# Fitting a helical minibinder to a DUF2384 domain

The site on this bacterial DUF2384 domain-containing protein poses a mixed chemical problem. Its helices present leucines, alanines and aromatic rings among arginines and glutamates, so a partner has to cover nonpolar surface while accommodating the charges nearby. Our minibinder has 64 residues and approaches with two helices.

Target sequence: MAASESLTTRRLVSTLGGRRALGSGPQNLNALRLRLRQGLPYEVLRALSSAYDLDVRSLALVLRIPPRTLARRRRERRLRPDESDRLFRVARIAALAEESLGGRDRAARWLKRPNRALGNAIPLDHLDTDLGARQVEDILGRISHGIYS

Starting binder: SEIREVRSMIRRLKRILKEIEKEKRRGKGHDSKELNEVALEVAAWIFILEFILENLEERRRRAQ

In silico complex, binder last:
């Protein structure tokens, strides 16, 4: 194993190609998952909203933050753990959409437009549940594989 | 400082992503799905942390 925690990933990669760390899960990912349990800063909500041109109230609903509570979260500067989990899920799917569609602007539009494969539901609105998120991921996967068929 | 810590996390995650991509190029079919999922998770964290960093830096500039 590498000598220090801050250099552990680099040394594991250079020694074994990182396989042992990846096989048992990277320690950096475990620490980051713990940050979700502590709650992400409120500013991440606003930044994601801005980056993908998403309405803040629509995004808050996906995170299950009631409208009256949103102002309080801003003043507290911190999201609850469950809200942070859902925000991370949105961020992950937005990144997947950007990759699948070839651009952030395309991903932003796609996430906000009714989609026939979802019964004309808006993909962003489906991200409030794990099942809905999986449906959106499946559609994006088909777009990517259709390109390479 | 918090800015320094976030920058350090971003650097480490970018290195991990680069190493995941190298491992994927070695063609390990058995590990490919897990590597892709880890890569997407790491990419999402880099995205989040870069926004946190931008907001911290903007707040610092406004306080000056």
């Amino acid at each position: 194993m590498a000598a220090s925690e801050s250099l552990t990933t680099r040394r594991l990669v250079s020694t074994l190609g990182g396989r042992r760390a990846l096989g048992s899960g990277p320690q950096n990912l475990n620490a980051l998952r713990l940050r979700l349990r502590q709650g992400l800063p409120y500013e991440v909500l606003r930044a994601l909203s801005s980056a993908y041109d998403l309405d803040v109230r629509s995004l808050a609903l996906v995170l299950r933050i009631p409208p009256r509570t949103l102002a309080r979260r801003r003043r507290e500067r911190r999201l609850r753990p469950d809200e942070s989990d859902r925000l991370f899920r949105v961020a992950r799917i937005a990144a997947l959409a950007e990759e699948s569609l070839g651009g952030r602007d395309r991903a932003a539009r796609w996430l906000k437009r009714p989609n026939r494969a979802l019964g004309n539901a808006i993909p962003l609105d489906h991200l409030d549940t794990d099942l809905g998120a999986r449906q959106v991921e499946d559609i994006l996967g088909r777009i990517s594989h259709g390109i390479y068929s | 400082s918090e800015i320094r810590e976030v920058r350090s996390m971003i650097r480490r995650l970018k290195r991990i992503l680069k190493e995941i991509e190298k491992e994927k190029r070695r063609g390990k079919g058995h590990d490919s799905k897990e590597l892709n999922e880890v890569a997407l998770e790491v990419a999402a964290w880099i995205f989040i942390l870069e926004f946190i960093l931008e907001n911290l830096e903007e707040r610092r500039r406004r306080a000056q």

All structures and binding effects here are computed predictions, not measurements. Each round modifies the parent sequence, meaning the best design so far, and is judged against it.

## Round 1: I48A

The I48A variant is predicted to lose affinity for the target. Ile48, on the binder's second helix, lies against the target's Val44, Phe88 and Ala91. With alanine there, the complex cannot be modelled confidently, probably because a methyl group leaves too much of that nonpolar space empty. Ile48 stays.

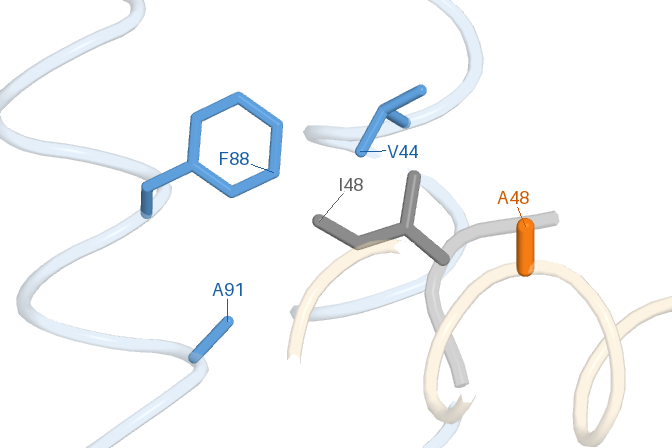
I48A beside the target's Val44, Phe88 and Ala91, with the old side chain gray, the new one orange and target residues blue. Throughout, dashed lines are the polar contacts of just the one model drawn; only those that persist from model to model count as bonds in the text.

## Round 2: I52D

The thing to know about I52D is that it weakens the predicted interaction. One turn along the same helix, Ile52 rests on the target's Pro41 and Val44, whereas the aspartate variant has no reliable placement. A carboxylate would give up water here with little compensation from either neighbor. We keep the isoleucine.

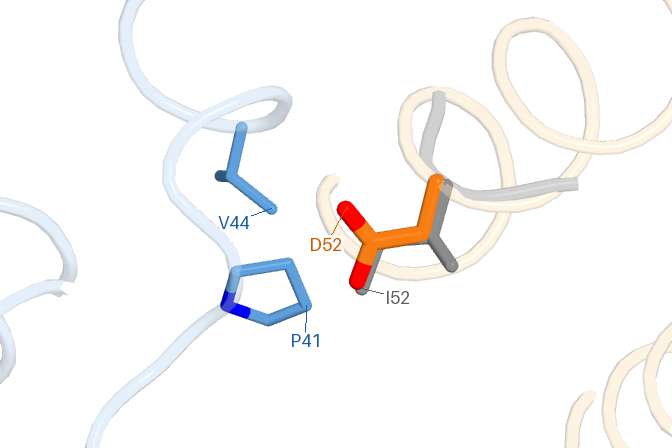
The I52D variant laid onto the earlier design's pose, near the target's Pro41 and Val44.

## Round 3: A39K

Within the binder, the A39K change increases predicted affinity. Ala39, early in the second helix, has no consistent partner, but lysine reaches the target's Glu99 and forms a salt bridge. The binder also shifts, bringing its Val38 against the target's Leu16, so the gain may reflect both charge pairing and reseating. A39K enters the parent sequence.

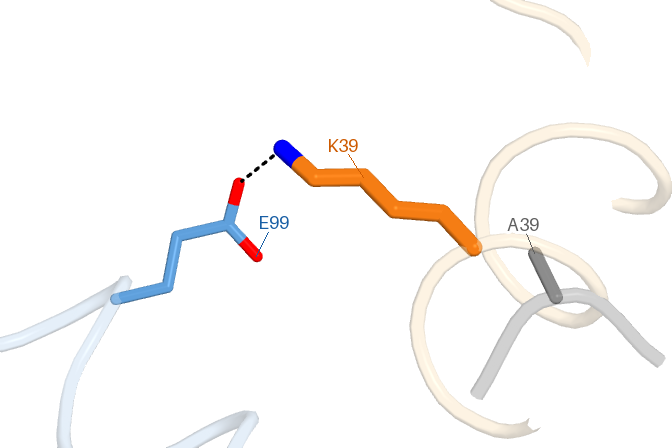
A39K with the target's Glu99.

## Round 4: E37I and E41K

Together, E37I and E41K make predicted binding much weaker. In the parent's second helix, Glu37 pairs with the target's Arg19, and Glu41 leans on the target's Phe88. The variant yields no trustworthy complex. Removing two acids and adding a base plausibly suits this arginine-rich surface poorly, though we cannot apportion the damage. Both glutamates stay.

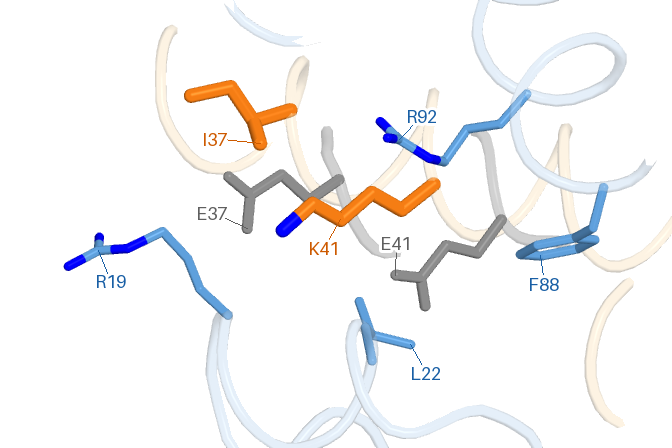
E41K and E37I with the target's Arg19, Leu22, Phe88 and Arg92.

## Round 5: I48N

The I48N variant is expected to lose a great deal of affinity. The binder's Ile48 now touches the target's Leu40 as well as Val44, Phe88 and Ala91, and replacing it again leaves the docking uncertain. Asparagine is larger than alanine but polar, so the two substitutions together suggest a need for both bulk and hydrophobicity. The parent is unchanged.

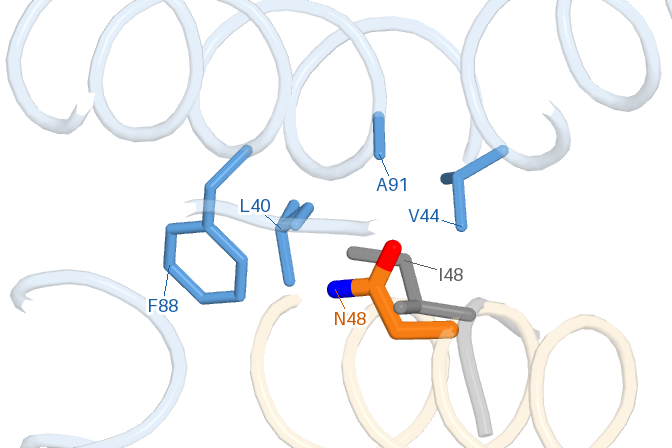
The I48N variant superimposed on the earlier design's pose, with the target's Leu40, Val44, Phe88 and Ala91.

## Round 6: I16F

The thing to know about I16F is that it strengthens the modelled interaction. On the binder's first helix, Ile16 contacts the target's Leu16, while phenylalanine lies across Leu22, Gly25 and Pro26. Glycine and proline offer a shallow surface that should suit a flat ring.

The pose moves too. The binder's Leu35 replaces Val38 against the target's Leu16, and binder Met9 and Glu41 pick up target Asn28 and Leu29, respectively. I16F is carried forward.

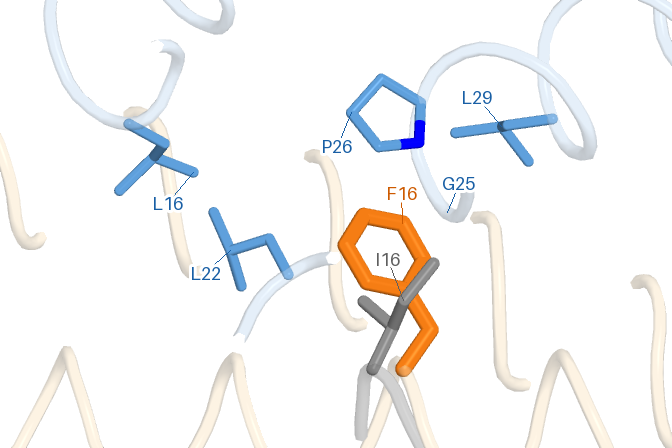
I16F with the target's Leu16, Leu22, Gly25, Pro26 and Leu29.

## Round 7: R15A

Within the binder, the R15A change leaves predicted affinity about the same. Neither arginine nor alanine at this first-helix position holds a lasting contact with the target, which likely explains the indifference. The parent keeps Arg15.

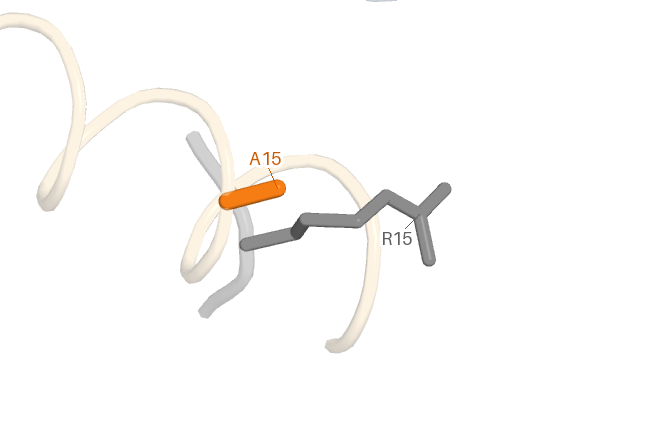
R15A, with no target residue close enough to be drawn.

## Round 8: W45F

W45F makes computed binding much weaker. Trp45, midway along the binder's second helix, sits among the target's Leu32, Leu36, Leu40 and Phe88. The smaller ring keeps Leu32 and Phe88 but trades the other leucines for Leu29 and Arg33.

Elsewhere, binder Met9 leaves target Asn28 and Leu32, while binder Arg12 hydrogen-bonds to Asn28 and binder Asn55 settles against target Glu43. The lost packing may matter, but these exchanges do not clearly account for so large a drop. The parent is unchanged.

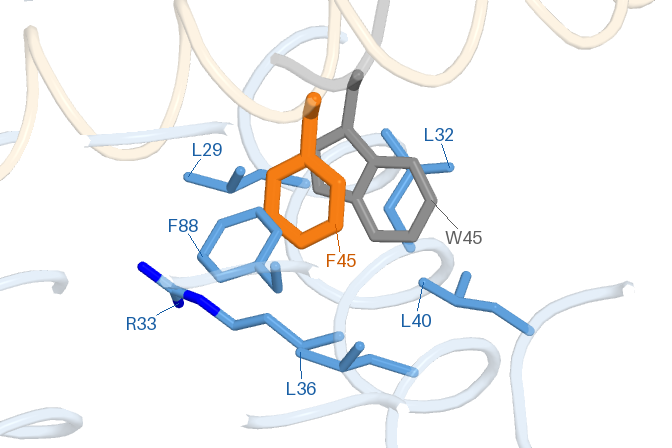
W45F among the target's Leu29, Leu32, Arg33, Leu36, Leu40 and Phe88.

## Round 9: W45F and N55I

The variant with W45F and N55I is predicted to gain a great deal of affinity. Phe45 again meets the target's Leu29, Leu32, Arg33 and Phe88, and this time it retains Leu36. Toward the end of the second helix, Asn55 only grazes the target's Glu43, whereas isoleucine lies against both Glu43 and Val44.

Between these positions, binder Phe47 gains target Ala94 and Ala95, and binder Phe51 gains target Leu48, although binder Ile48 leaves Val44. Comparison with round 8 shows that N55I helps when Phe45 is present, perhaps by extending the nonpolar face and seating the helix better. Its effect alongside Trp45 is untested. Both substitutions join the parent.

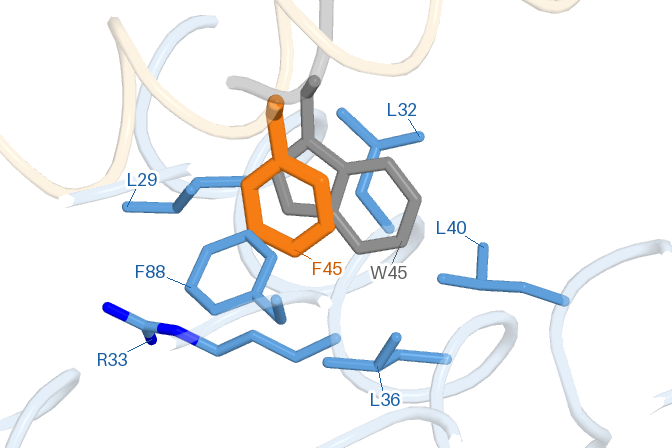
W45F in the double variant, with the target's Leu29, Leu32, Arg33, Leu36, Leu40 and Phe88.

## Round 10: F51L

The thing to know about F51L is that it weakens the predicted interaction. Phe51, on the second helix, covers the target's Ala47, Leu48 and Ala51, and leucine no longer reaches Ala51. Binder Glu37 gains a salt bridge to target Arg92, and binder Ile55 reaches Ala47, but these apparently cannot replace the ring's coverage. Phe51 stays.

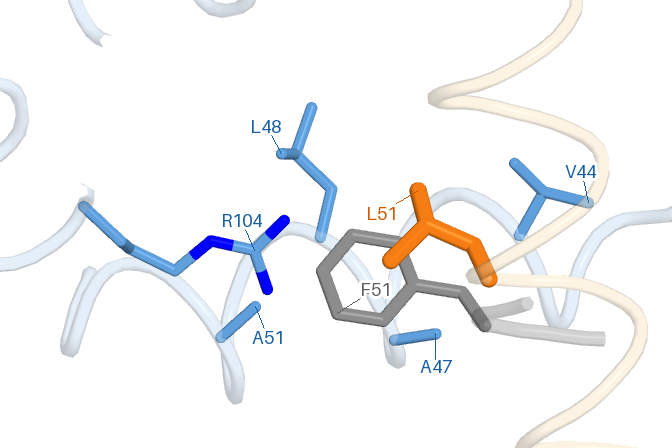
F51L near the target's Val44, Ala47, Leu48, Ala51 and Arg104.

## Round 11: K22R and E23A

Within the binder, the K22R and E23A changes together barely alter predicted affinity. Both lie late in the first helix. Position 22 has no regular partner with either base, and alanine gives up Glu23's contact with the target's Leu16. That contact seems dispensable, at least in this pairing. Neither substitution is kept.

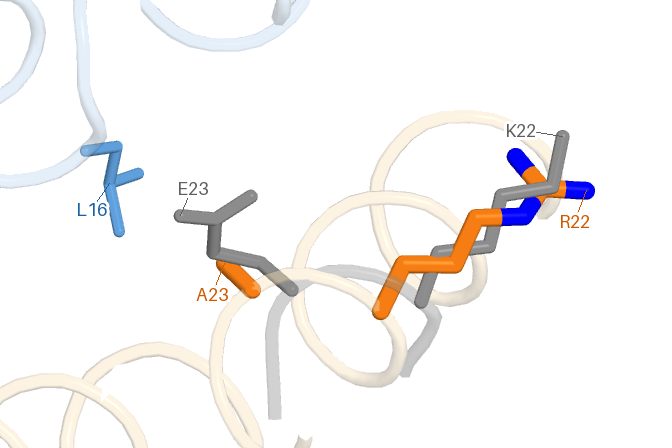
E23A and K22R with the target's Leu16.

## Round 12: E19A

E19A makes predicted binding essentially no different. Glu19, on the first helix, just brushes the target's Leu22, and alanine sits more firmly against it. Meanwhile, binder Phe16 and Glu23 lose target Leu12 and Leu16, respectively, and the bridge from binder Lys39 to target Glu99 disappears. The changes may offset one another, or each may matter little. We keep Glu19.

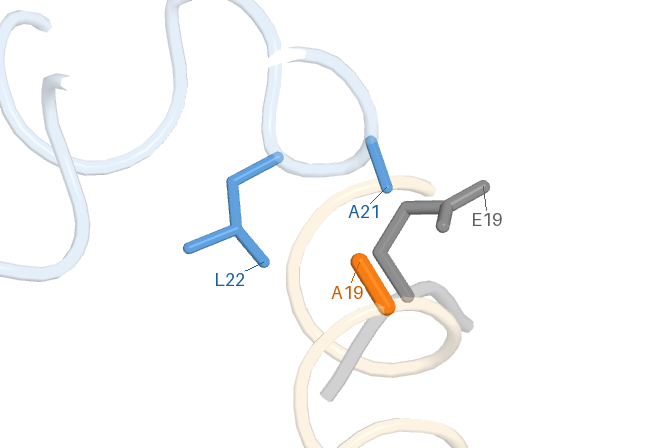
E19A beside the target's Ala21 and Leu22.

## Round 13: E37D and F45L

The variant with E37D and F45L is expected to lose much of its affinity. In the parent's second helix, Glu37 now pairs with the target's Arg134, close to the like-charged Glu137, and Phe45 nestles among target Leu29, Leu32, Arg33, Leu36 and Phe88. No dependable binding mode emerges for the variant. A shorter acid could miss its partner, and leucine could underfill the ring's space, but either or both may be responsible. The parent stands.

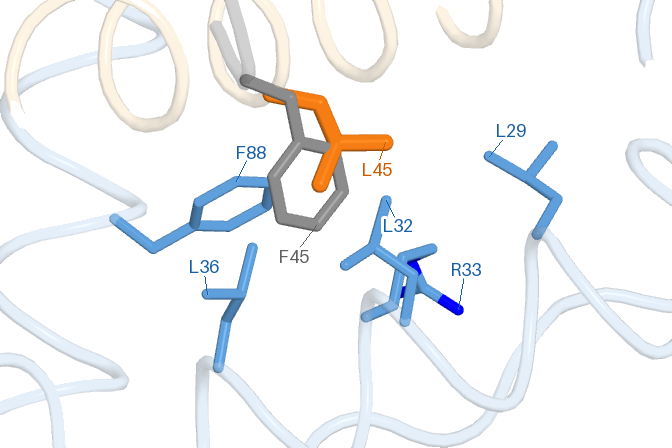
F45L with the target's Leu29, Leu32, Arg33, Leu36 and Phe88.

## Round 14: F47L

The thing to know about F47L is that it weakens the computed interaction. From the second helix, Phe47 spans the target's Leu48, Tyr52, Ala91, Ala94 and Ala95. Leucine keeps only Tyr52 and Ala91, suggesting that this broad patch needs the larger side chain.

The binder's first helix also loses contacts with target Gly25, Asn28 and Leu32. New ones, from binder Phe16 to target Leu16 and binder Glu37 to target Arg92, apparently do not compensate. Phe47 stays.

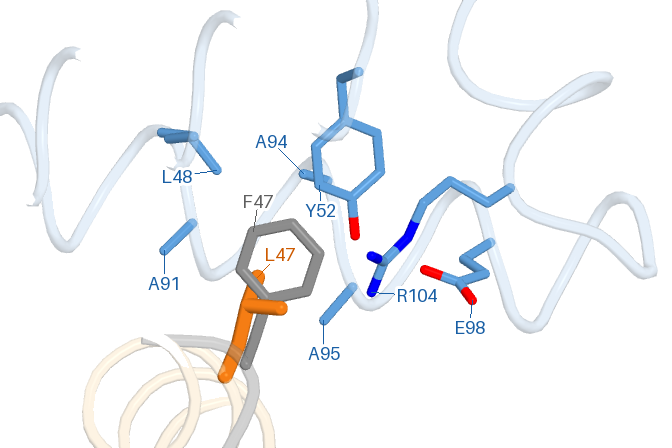
F47L with target residues including Leu48, Tyr52, Ala91, Ala94 and Ala95.

## Round 15: V38L

Within the binder, the V38L change has little effect on predicted affinity. Val38, early in the second helix, rests against the target's Leu12, while leucine makes only glancing contact with Leu12, Leu29 and Arg33. The extra reach seems to buy no snugger fit, and valine is retained.

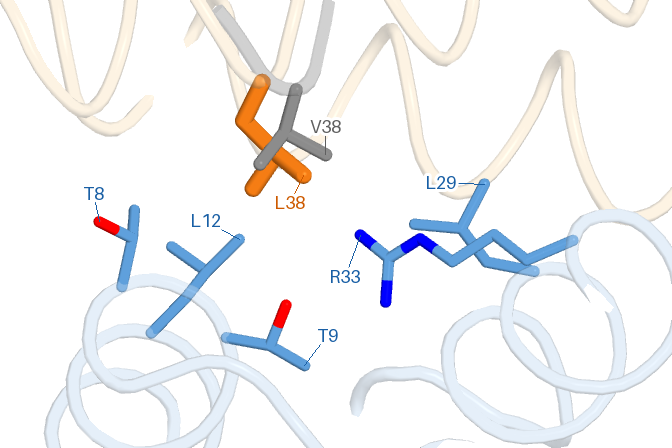
V38L near the target's Thr8, Thr9, Leu12, Leu29 and Arg33.

## Round 16: L49M

L49M makes modelled binding much weaker. Leu49, on the second helix, lies against the target's Leu32, whereas methionine meets Arg35 and the whole pose shifts. Binder Ile52 gains target Pro41, but binder Met9, Glu23 and Glu41 lose target Asn28, Leu16 and Leu29, respectively. The branched leucine may hold the helices in register better than a flexible chain does. It stays.

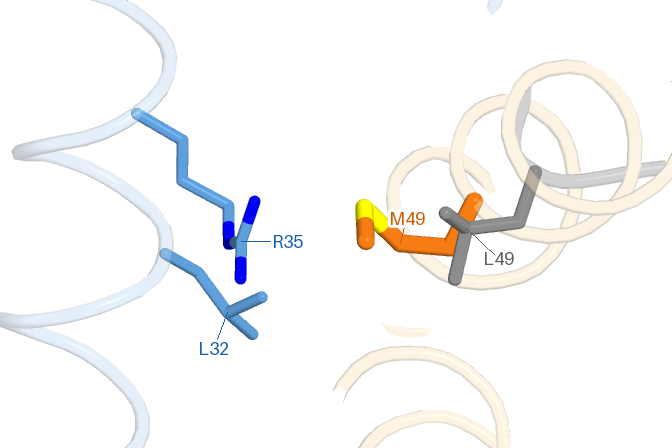
L49M with the target's Leu32 and Arg35.

## The design with I16F, A39K, W45F and N55I

The best design is the one from round 9. Its interface is modelled with confidence, and it is predicted to bind far better than the starting sequence.

Final binder: SEIREVRSMIRRLKRFLKEIEKEKRRGKGHDSKELNEVKLEVAAFIFILEFILEILEERRRRAQ

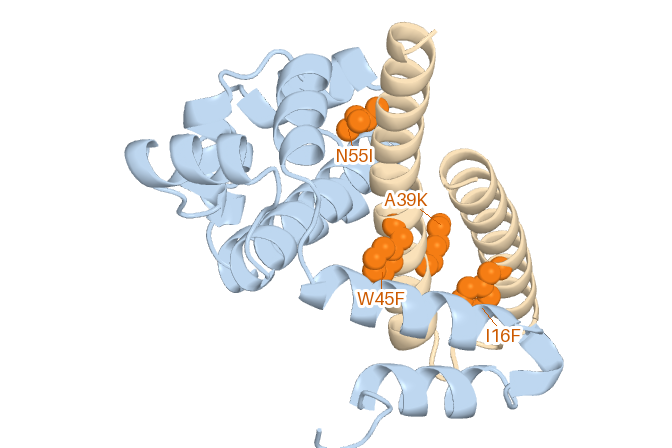
The final complex, with the target pale blue, the binder pale orange and side chains that differ from the start as orange spheres.

## What this target wants

The predictions favor a continuous nonpolar face on the binder's second helix. That means phenylalanine at 47 and 51 over the target's alanine-rich patches, isoleucine at 48 against target Phe88, leucine at 49 against target Leu32, and isoleucine at 52 and 55 beside target Val44. Position 45 is aromatic in every improved design, but phenylalanine is favored there only in combination with Ile55. On the first helix, a ring at 16 suits the target's Gly25 and Pro26.

Around that core, the models favor lysine at binder position 39, near target Glu99, and keeping glutamates at 37 and 41 opposite target arginines, although those acids are never tested singly. Binder positions 15, 19, 22, 23 and 38 tolerate the substitutions tried without improving. The predictions argue against shrinking the core side chains in isolation, putting polar groups at 48 or 52, and replacing Leu49 with methionine.